The target is a CARDB domain-containing protein from Streptomyces carminius, possibly just one domain of it. The binder is an antibody Fv. All structures and binding changes here are predictions of a computational model, not observations.

Target sequence: MWVSVEVTNQGGESASYEIEIRVTGPEGFNATVRATTNVLAPGEQASQAHTAMDMSGAPVPERAEVSIVSVTRAPS

Starting design: VH: EVQLVQSGPEVKKPGASIKVSCRASGYTSKYAPVTWVRQAPGQGLEWMGWIDTYEGKANSAQKFQGRVTMTTDTSTSTAYMEVRSLRSDDTAVYYCARLDQIIDPDTNPYYWGQGTLVTVSS VL: DIVMTQSPLSLPVTLGQPASISCRSSRGLPDTNGYIGLNWFQQRPGQSPRRLIHNVSNRDSGVPDRFSGSGSRTDFTLKISRVEAEDVGVYYCMQMQHFPPTFGQGTKVEIK

A model of the two together, with the target as the first chain:
Amino acid sequence: MWVSVEVTNQGGESASYEIEIRVTGPEGFNATVRATTNVLAPGEQASQAHTAMDMSGAPVPERAEVSIVSVTRAPS
Amino acid sequence: EVQLVQSGPEVKKPGASIKVSCRASGYTSKYAPVTWVRQAPGQGLEWMGWIDTYEGKANSAQKFQGRVTMTTDTSTSTAYMEVRSLRSDDTAVYYCARLDQIIDPDTNPYYWGQGTLVTVSS
Amino acid sequence: DIVMTQSPLSLPVTLGQPASISCRSSRGLPDTNGYIGLNWFQQRPGQSPRRLIHNVSNRDSGVPDRFSGSGSRTDFTLKISRVEAEDVGVYYCMQMQHFPPTFGQGTKVEIK
């Protein structure tokens, strides 16, 4: 399952970002995607796509829910 | 540039264990799962299992459950895969790989380790 | 487990000619939110595998445009429009839509 992530550094310092994303579906599908960016200059944007796969082996749904669990910013 | 560097080749007797290491260098993402794949001589690729390097959660193909343990050490960016109770048909090249990231090669490229030959012979 | 069946298993080709490799899954690989976990890998002689194609038809960065993928549900195809000497090796499809991920048997491409 694809998870598309877009990150924009809206701060005044260069920073990298770590985003934790939960993907859930019926029949127990539950996957965590952790996306990290390179250092982004102020105003710079990164776009990524990740594969979400349930580590427990639950069936892959036709539709899944995607939610952001956390965003961590590391200034540099 | 990111590299996955695996431990060197080993020769083992039946009944022994092997622990293969896979260290990420040049890139420090601790969040991509590490996948383990093996290839017996002259044969195709066989998926063994994978481990989430953040939480250390792992799963494996049913044929390996009970014999294979996968772990990580995030302080050294190293994943480990151990096969216990080795048999001669476990002779293979064992690969680690990061196969889960797709679209931003400049930020998160996908790599295979160089492979580790494990020979099991009496 | 899902069985991935490749055809042919051996594919001798003339330089400059097209090549086509089929991969069939024992169960349908449904599209989930725009994703089908069907990938293609190349393994050159003496080297580790590398991914060529993900999500059925998406070329990985640095993969020449002579490689293309297509298909849906159970039937998938990798095509090389004009085979070059560097394309010699074994090609594998892999599904990762359903646990556990599984590889096809491989197709050995050789120059005749």

Each chain is numbered sequentially. H: and L: mark the antibody's heavy and light chains, and unprefixed residues belong to the target.

In the starting model, H:Tyr31 and H:Tyr54 lie against Arg34, which forms salt bridges with H:Asp52 and H:Glu55. CDR-H3 runs along Ala49 to Thr51, H:Trp50 covers Met53 and Met55, and CDR-L1 meets Met1, Trp2 and Val60. This design is the first running best, against which mutations are judged.

## Step 1

Is L:tyrosine 35 to serine likely to improve, impair or maintain binding?

Likely to improve it greatly. The tyrosine rests against Met1, Trp2 and Thr51. Serine gives up Thr51 but adds a hydrogen bond to the Trp2 backbone, and nearby CDR-L1 residues gain contacts with Val60, Pro61 and Ala64. The smaller side chain probably lets the loop settle closer. This becomes the running best.

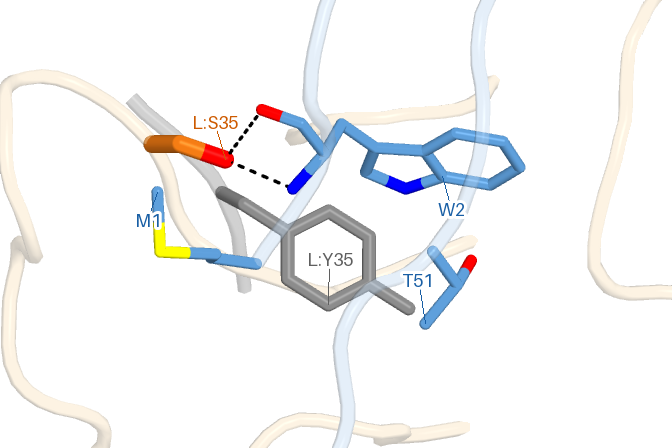
L:tyrosine 35 to serine beside Met1, Trp2 and Thr51, with the old side chain gray, the new one orange and target residues blue. These views use one predicted model apiece and draw its polar contacts as dashes; some don't hold up in repeat predictions, and the text doesn't count them.

## Step 2

Can you tell whether H:tyrosine 27 to phenylalanine, H:isoleucine 102 to phenylalanine and H:isoleucine 103 to tryptophan improve or worsen predicted binding?

They worsen it sharply. H:Ile102 loses Trp2 and its backbone hydrogen bond with Ala49, H:Ile103 loses Gln48, and position H:27 loses Asn38. The antibody shifts, putting both new CDR-H3 rings against Asn38. They may be too bulky for the original fit.

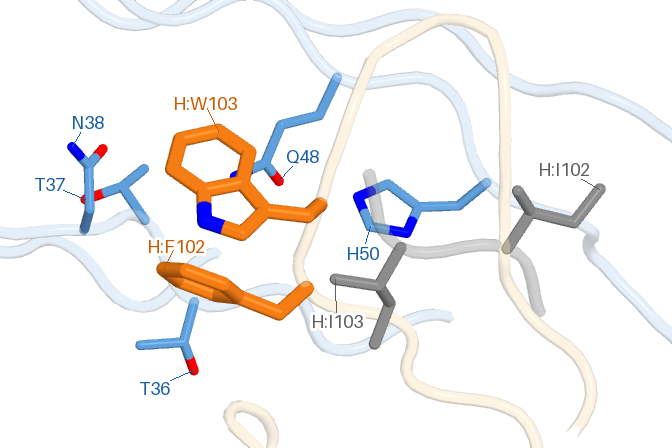
H:isoleucine 102 to phenylalanine and H:isoleucine 103 to tryptophan near Asn38, Gln48 and His50, with the old binder laid onto the new pose.

## Step 3

Is modelled binding preserved, improved or reduced following H:glutamate 55 to aspartate?

Preserved. In the running best, the glutamate only grazes Arg34, so the shorter acid seems to sacrifice little by losing touch. The mutation is not kept.

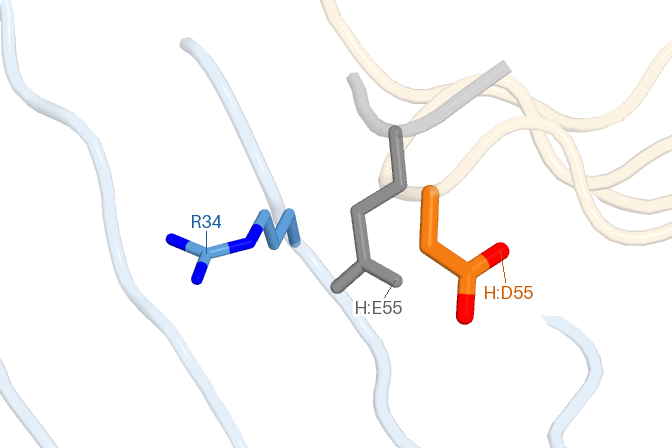
H:glutamate 55 to aspartate near Arg34.

## Step 4

Would ordering H:threonine 28 to alanine, H:tyrosine 54 to threonine and H:aspartate 104 to glutamate give a better predicted binder?

No, an equivalent one, so none is kept. H:Ala28 drops a faint contact with Asn38, and H:Thr54 still meets Arg34. H:Glu104 gains packing and a backbone hydrogen bond with Ser47, while L:Asn39 loses its hydrogen bond to Trp2. Gains and losses may cancel.

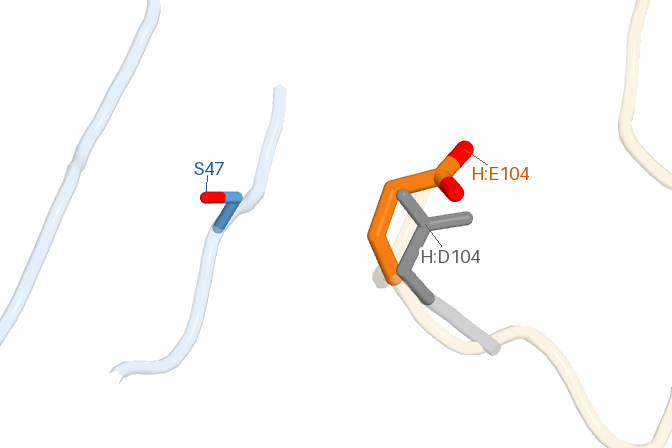
H:aspartate 104 to glutamate beside Ser47.

## Step 5

Is predicted binding gained or reduced with H:serine 29 to aspartate, H:aspartate 100 to alanine and L:phenylalanine 99 to glutamine?

Greatly reduced, and the model cannot place the antibody reliably. Beforehand, H:Ser29 brushes Thr36, H:Asp100 bonds backbone to backbone with Thr51, and L:Phe99 lies on Met53 and Met55. Polar glutamine may suit those methionines poorly, but the three effects cannot be separated.

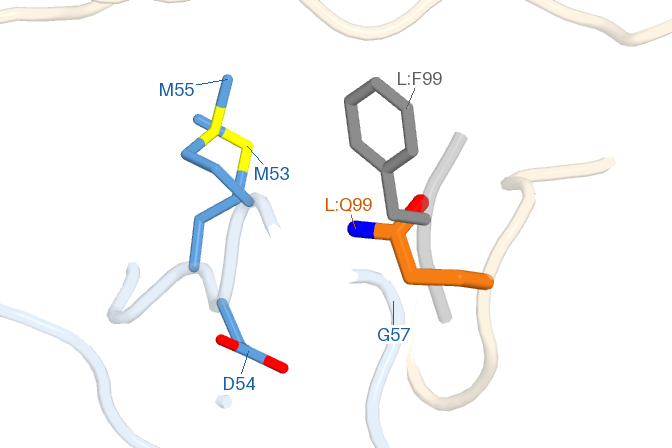
L:phenylalanine 99 to glutamine near Met53 and Met55.

## Step 6

Would you expect H:tyrosine 27 to tryptophan, H:tyrosine 54 to valine and H:isoleucine 102 to methionine to improve, impair or maintain binding?

They likely impair it. H:Trp27 leaves Asn38, while H:Val54 stays on Arg34. H:Met102 keeps the backbone bond with Ala49 but no longer nestles against it or Trp2. Light-chain hydrogen bonds to Met1 and Trp2 also vanish, suggesting a generally looser fit.

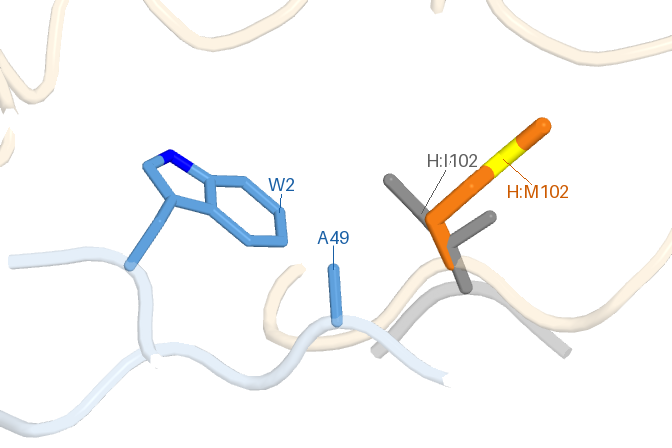
H:isoleucine 102 to methionine near Trp2 and Ala49.

## Step 7

Do L:proline 30 to valine, L:threonine 32 to serine and L:serine 35 to tyrosine improve or worsen computed binding?

They worsen it severely, leaving no trustworthy pose. The original trio holds Val60, Met1, Pro61, Ala64 and Trp2, with hydrogen bonds to the Pro61 and Trp2 backbones. Restoring the tyrosine undoes step 1 and probably contributes.

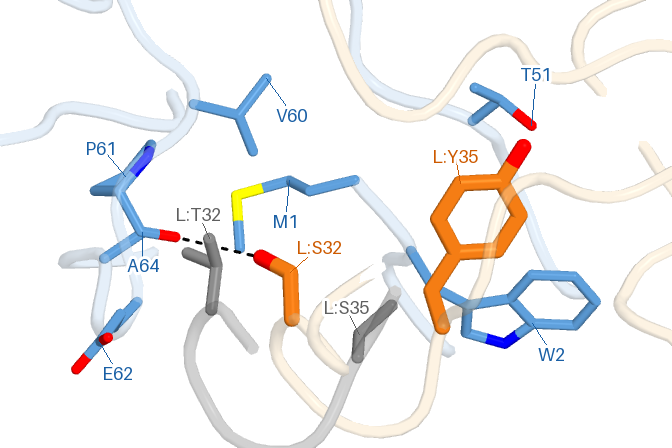
L:threonine 32 to serine and L:serine 35 to tyrosine near Met1, Trp2 and Pro61.

## Step 8

Is predicted binding preserved, improved or reduced following L:proline 30 to leucine?

Reduced, by a wide margin. Proline sits against Val60, whereas leucine finds no lasting partner, and L:Gln97 loses its hydrogen bond to the Met1 backbone. Leucine is also hydrophobic, so proline's rigid ring probably matters for shaping the loop.

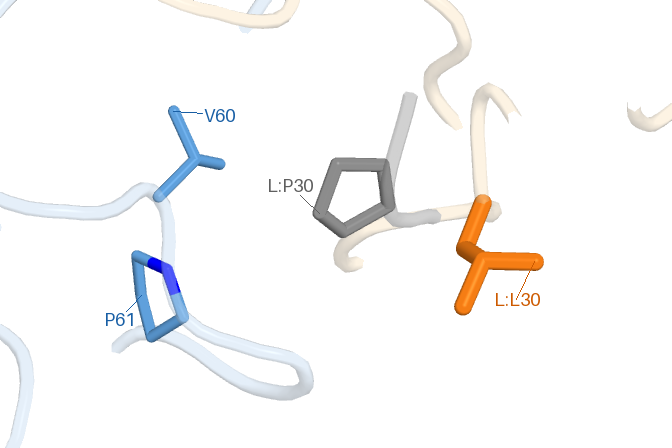
L:proline 30 to leucine near Val60 and Pro61.

## Step 9

Would H:threonine 28 to leucine, L:aspartate 31 to arginine and L:proline 101 to isoleucine yield a better predicted binder?

No, a comparable one, and they are set aside. H:Leu28 loses a marginal contact with Asn38, and L:Ile101 covers Met53 as the proline does. L:Arg31 offers Glu62 an opposite charge but only skims it, which may be why no benefit appears.

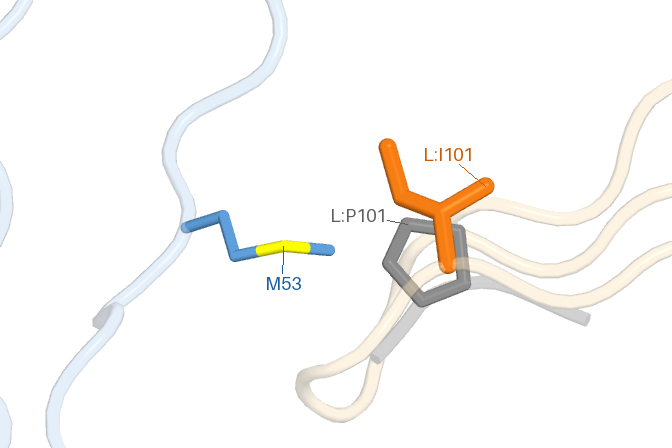
L:proline 101 to isoleucine beside Met53.

## Step 10

Is modelled binding gained or reduced with H:tyrosine 54 to aspartate, H:glutamine 101 to lysine and L:glycine 37 to phenylalanine?

Heavily reduced, with no dependable pose. In the running best, H:Tyr54 lies on Arg34, H:Gln101 hydrogen-bonds to His50, and L:Gly37 just reaches Met1 and Trp2. A ring replacing glycine could crowd the interface, and lysine could disrupt the His50 bond, but neither is tested alone.

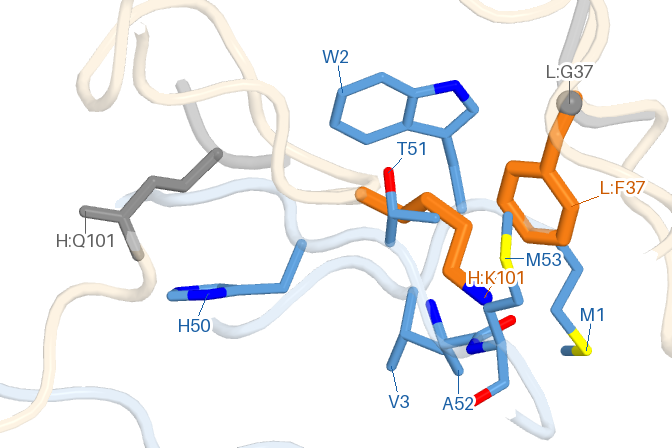
H:glutamine 101 to lysine and L:glycine 37 to phenylalanine near Met1, Trp2 and His50, with the variant laid onto the earlier pose.

## Step 11

Are H:tyrosine 27 to alanine, H:tyrosine 31 to valine and H:tyrosine 54 to leucine likely to improve, impair or maintain binding?

Likely to impair it badly. H:Ala27 loses Asn38, and H:Val31 loses Glu18 and Arg34, although H:Leu54 still touches Arg34. The shorter CDR-H1 side chains apparently cannot reach the surface that the rings cover.

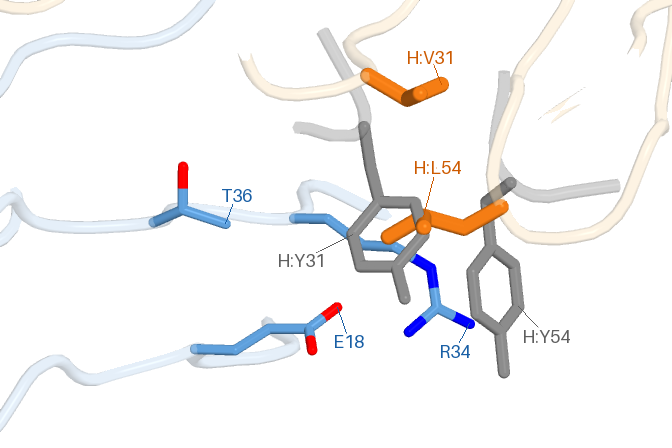
H:tyrosine 54 to leucine and H:tyrosine 31 to valine near Glu18, Arg34 and Thr36.

## Step 12

Can you tell whether H:tyrosine 31 to glutamine, H:glutamate 55 to alanine and L:glycine 37 to glutamine improve or worsen predicted binding?

They worsen it. H:Gln31 retains only a faint touch on Glu18, and H:Ala55 leaves Arg34. L:Gln37 adds hydrogen bonds to Trp2 and Thr51, but L:Asn39 and L:Gln97 lose theirs to Trp2 and Met1. The new bonds seem not to repay these losses.

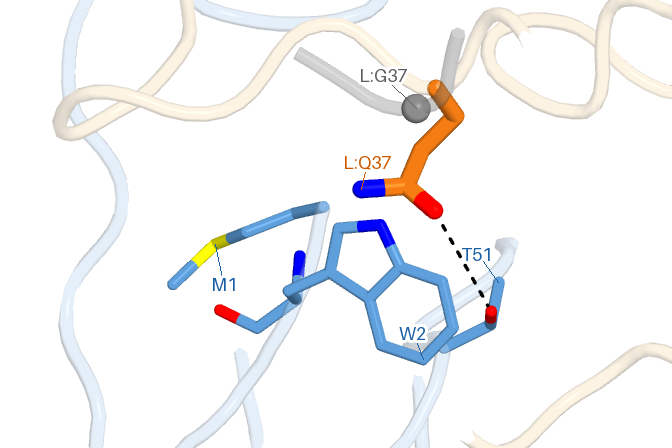
L:glycine 37 to glutamine beside Met1, Trp2 and Thr51.

## Step 13

Is computed binding preserved, improved or reduced following H:threonine 107 to proline?

Preserved. Neither residue makes a lasting target contact here, which may explain the tolerance. H:Asp104 settles against Ser47 without evident benefit, and the running best stands.

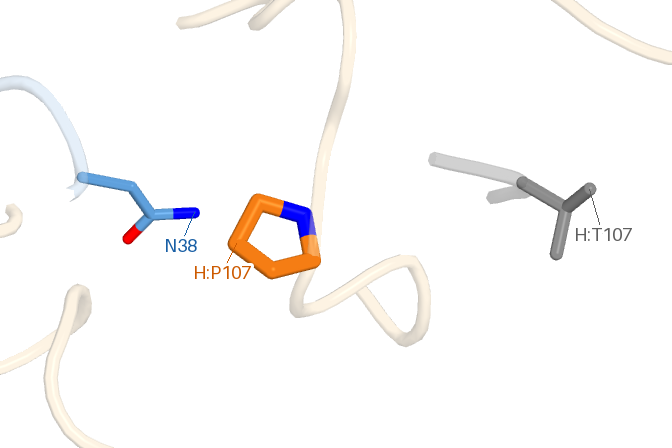
H:threonine 107 to proline near Asn38, with the old binder laid onto the new pose.

## Step 14

Would ordering H:tyrosine 54 to leucine alone give a better predicted binder?

No, a worse one. Both side chains meet Arg34, and the L:Asn39 bond to Trp2 that disappears is also lost in the neutral step 4, so contacts do not explain the result. Since threonine is tolerated in that step, a hydroxyl may help. The larger drop in step 11 suggests that its CDR-H1 mutations add harm.

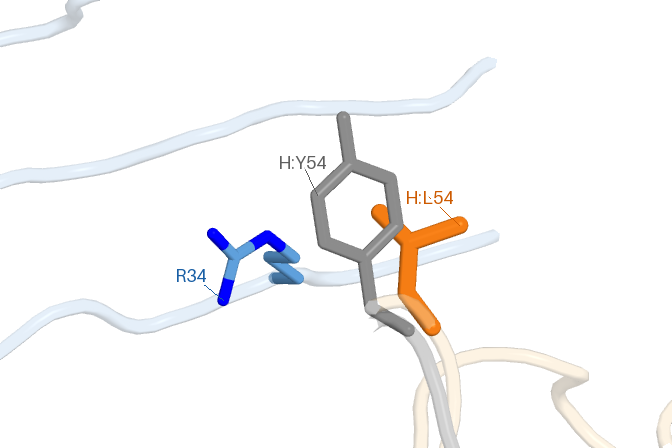
H:tyrosine 54 to leucine beside Arg34.

## Step 15

Is predicted binding gained or reduced with H:proline 33 to isoleucine, H:leucine 99 to aspartate and L:methionine 96 to asparagine?

Gained. Position H:33 remains out of contact, and L:Asn96 rests more lightly on Thr51 and Met53 than the methionine does. H:Asp99 swaps faint contacts with Trp2 and Thr51 for a hydrogen bond to His50. CDR-H3 trades backbone bonds with Ala49 and Thr51 for ones with Thr36 and His50, possibly a better seating. All three mutations enter the running best.

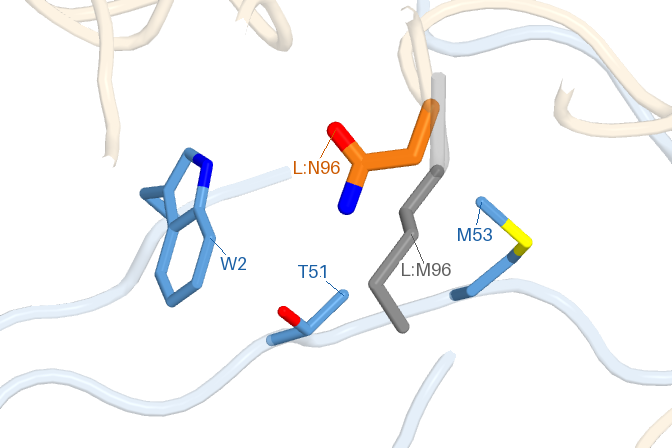
L:methionine 96 to asparagine near Trp2, Thr51 and Met53.

## Step 16

Would you expect H:tyrosine 31 to phenylalanine, H:glutamate 55 to aspartate and L:asparagine 33 to leucine to improve, impair or maintain binding?

They likely improve it, and all are kept. H:Phe31 loses the hydrogen bond to Glu18 but still covers it and Arg34 to Thr36. H:Asp55 retains the Arg34 salt bridge that the glutamate makes in the running best. L:Leu33 exchanges Met1 and Ala64 for Val23 and Val66, plausibly a good hydrophobic match. Elsewhere, H:Asp52 gains a salt bridge to Arg34 and H:Ile33 reaches Met53, while H:Asp99 loses its His50 bond. No single mutation can take the credit.

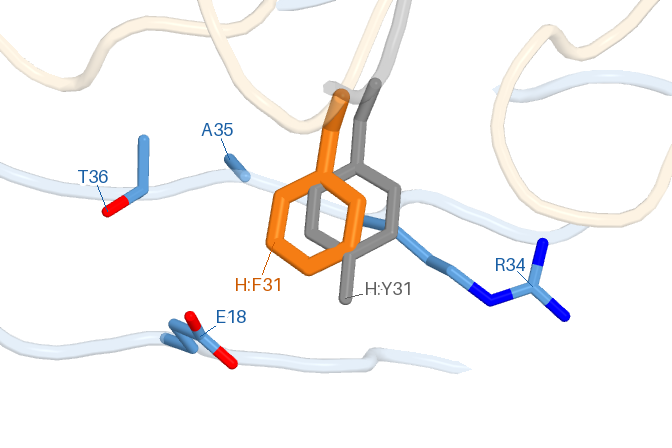
H:tyrosine 31 to phenylalanine beside Glu18, Arg34, Ala35 and Thr36.

## The overall best

The best design combines steps 1, 15 and 16. It is predicted to bind far better than the start, with a confidently modelled interface.

Final design: VH: EVQLVQSGPEVKKPGASIKVSCRASGYTSKFAIVTWVRQAPGQGLEWMGWIDTYDGKANSAQKFQGRVTMTTDTSTSTAYMEVRSLRSDDTAVYYCARDDQIIDPDTNPYYWGQGTLVTVSS VL: DIVMTQSPLSLPVTLGQPASISCRSSRGLPDTLGSIGLNWFQQRPGQSPRRLIHNVSNRDSGVPDRFSGSGSRTDFTLKISRVEAEDVGVYYCMQNQHFPPTFGQGTKVEIK

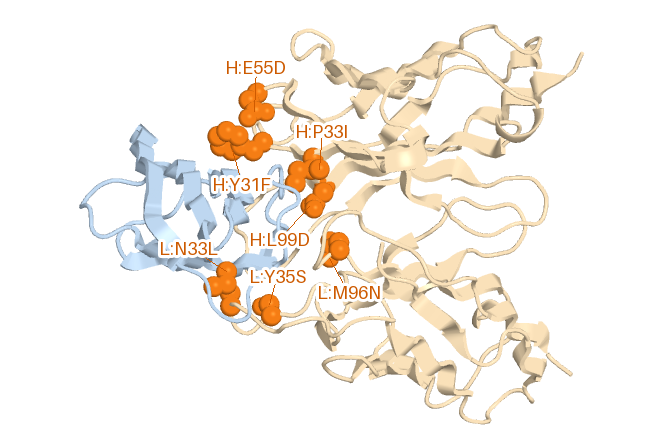
The final complex, with the target pale blue, the binder pale orange and side chains that differ from the start as orange spheres.

## What the target wants

Around Glu18 and Arg34, the predictions favor an aromatic ring at H:31, tyrosine at H:54, acids at H:52 and H:55 facing the arginine, and H:Lys30 pairing with the glutamate. Along Ala35 to Thr37 and Ala46 to His50, they favor H:Gln101, H:Ile102 and H:Ile103, which combine close packing with backbone hydrogen bonds. H:Ile33 and H:Trp50 give Met53 hydrophobic cover.

On the light chain, they favor a small serine at L:35 beside Trp2, rigid proline at L:30 on Val60, threonine at L:32 bonding to the Pro61 backbone, and leucine at L:33 against Val23 and Val66.

The clearest things to avoid are tyrosine at L:35 and leucine at L:30 or H:54. On weaker evidence from combined mutations, the predictions also disfavor aromatics at H:102 and H:103, bulk at L:37, and losing the rings at H:27, H:31 or L:99.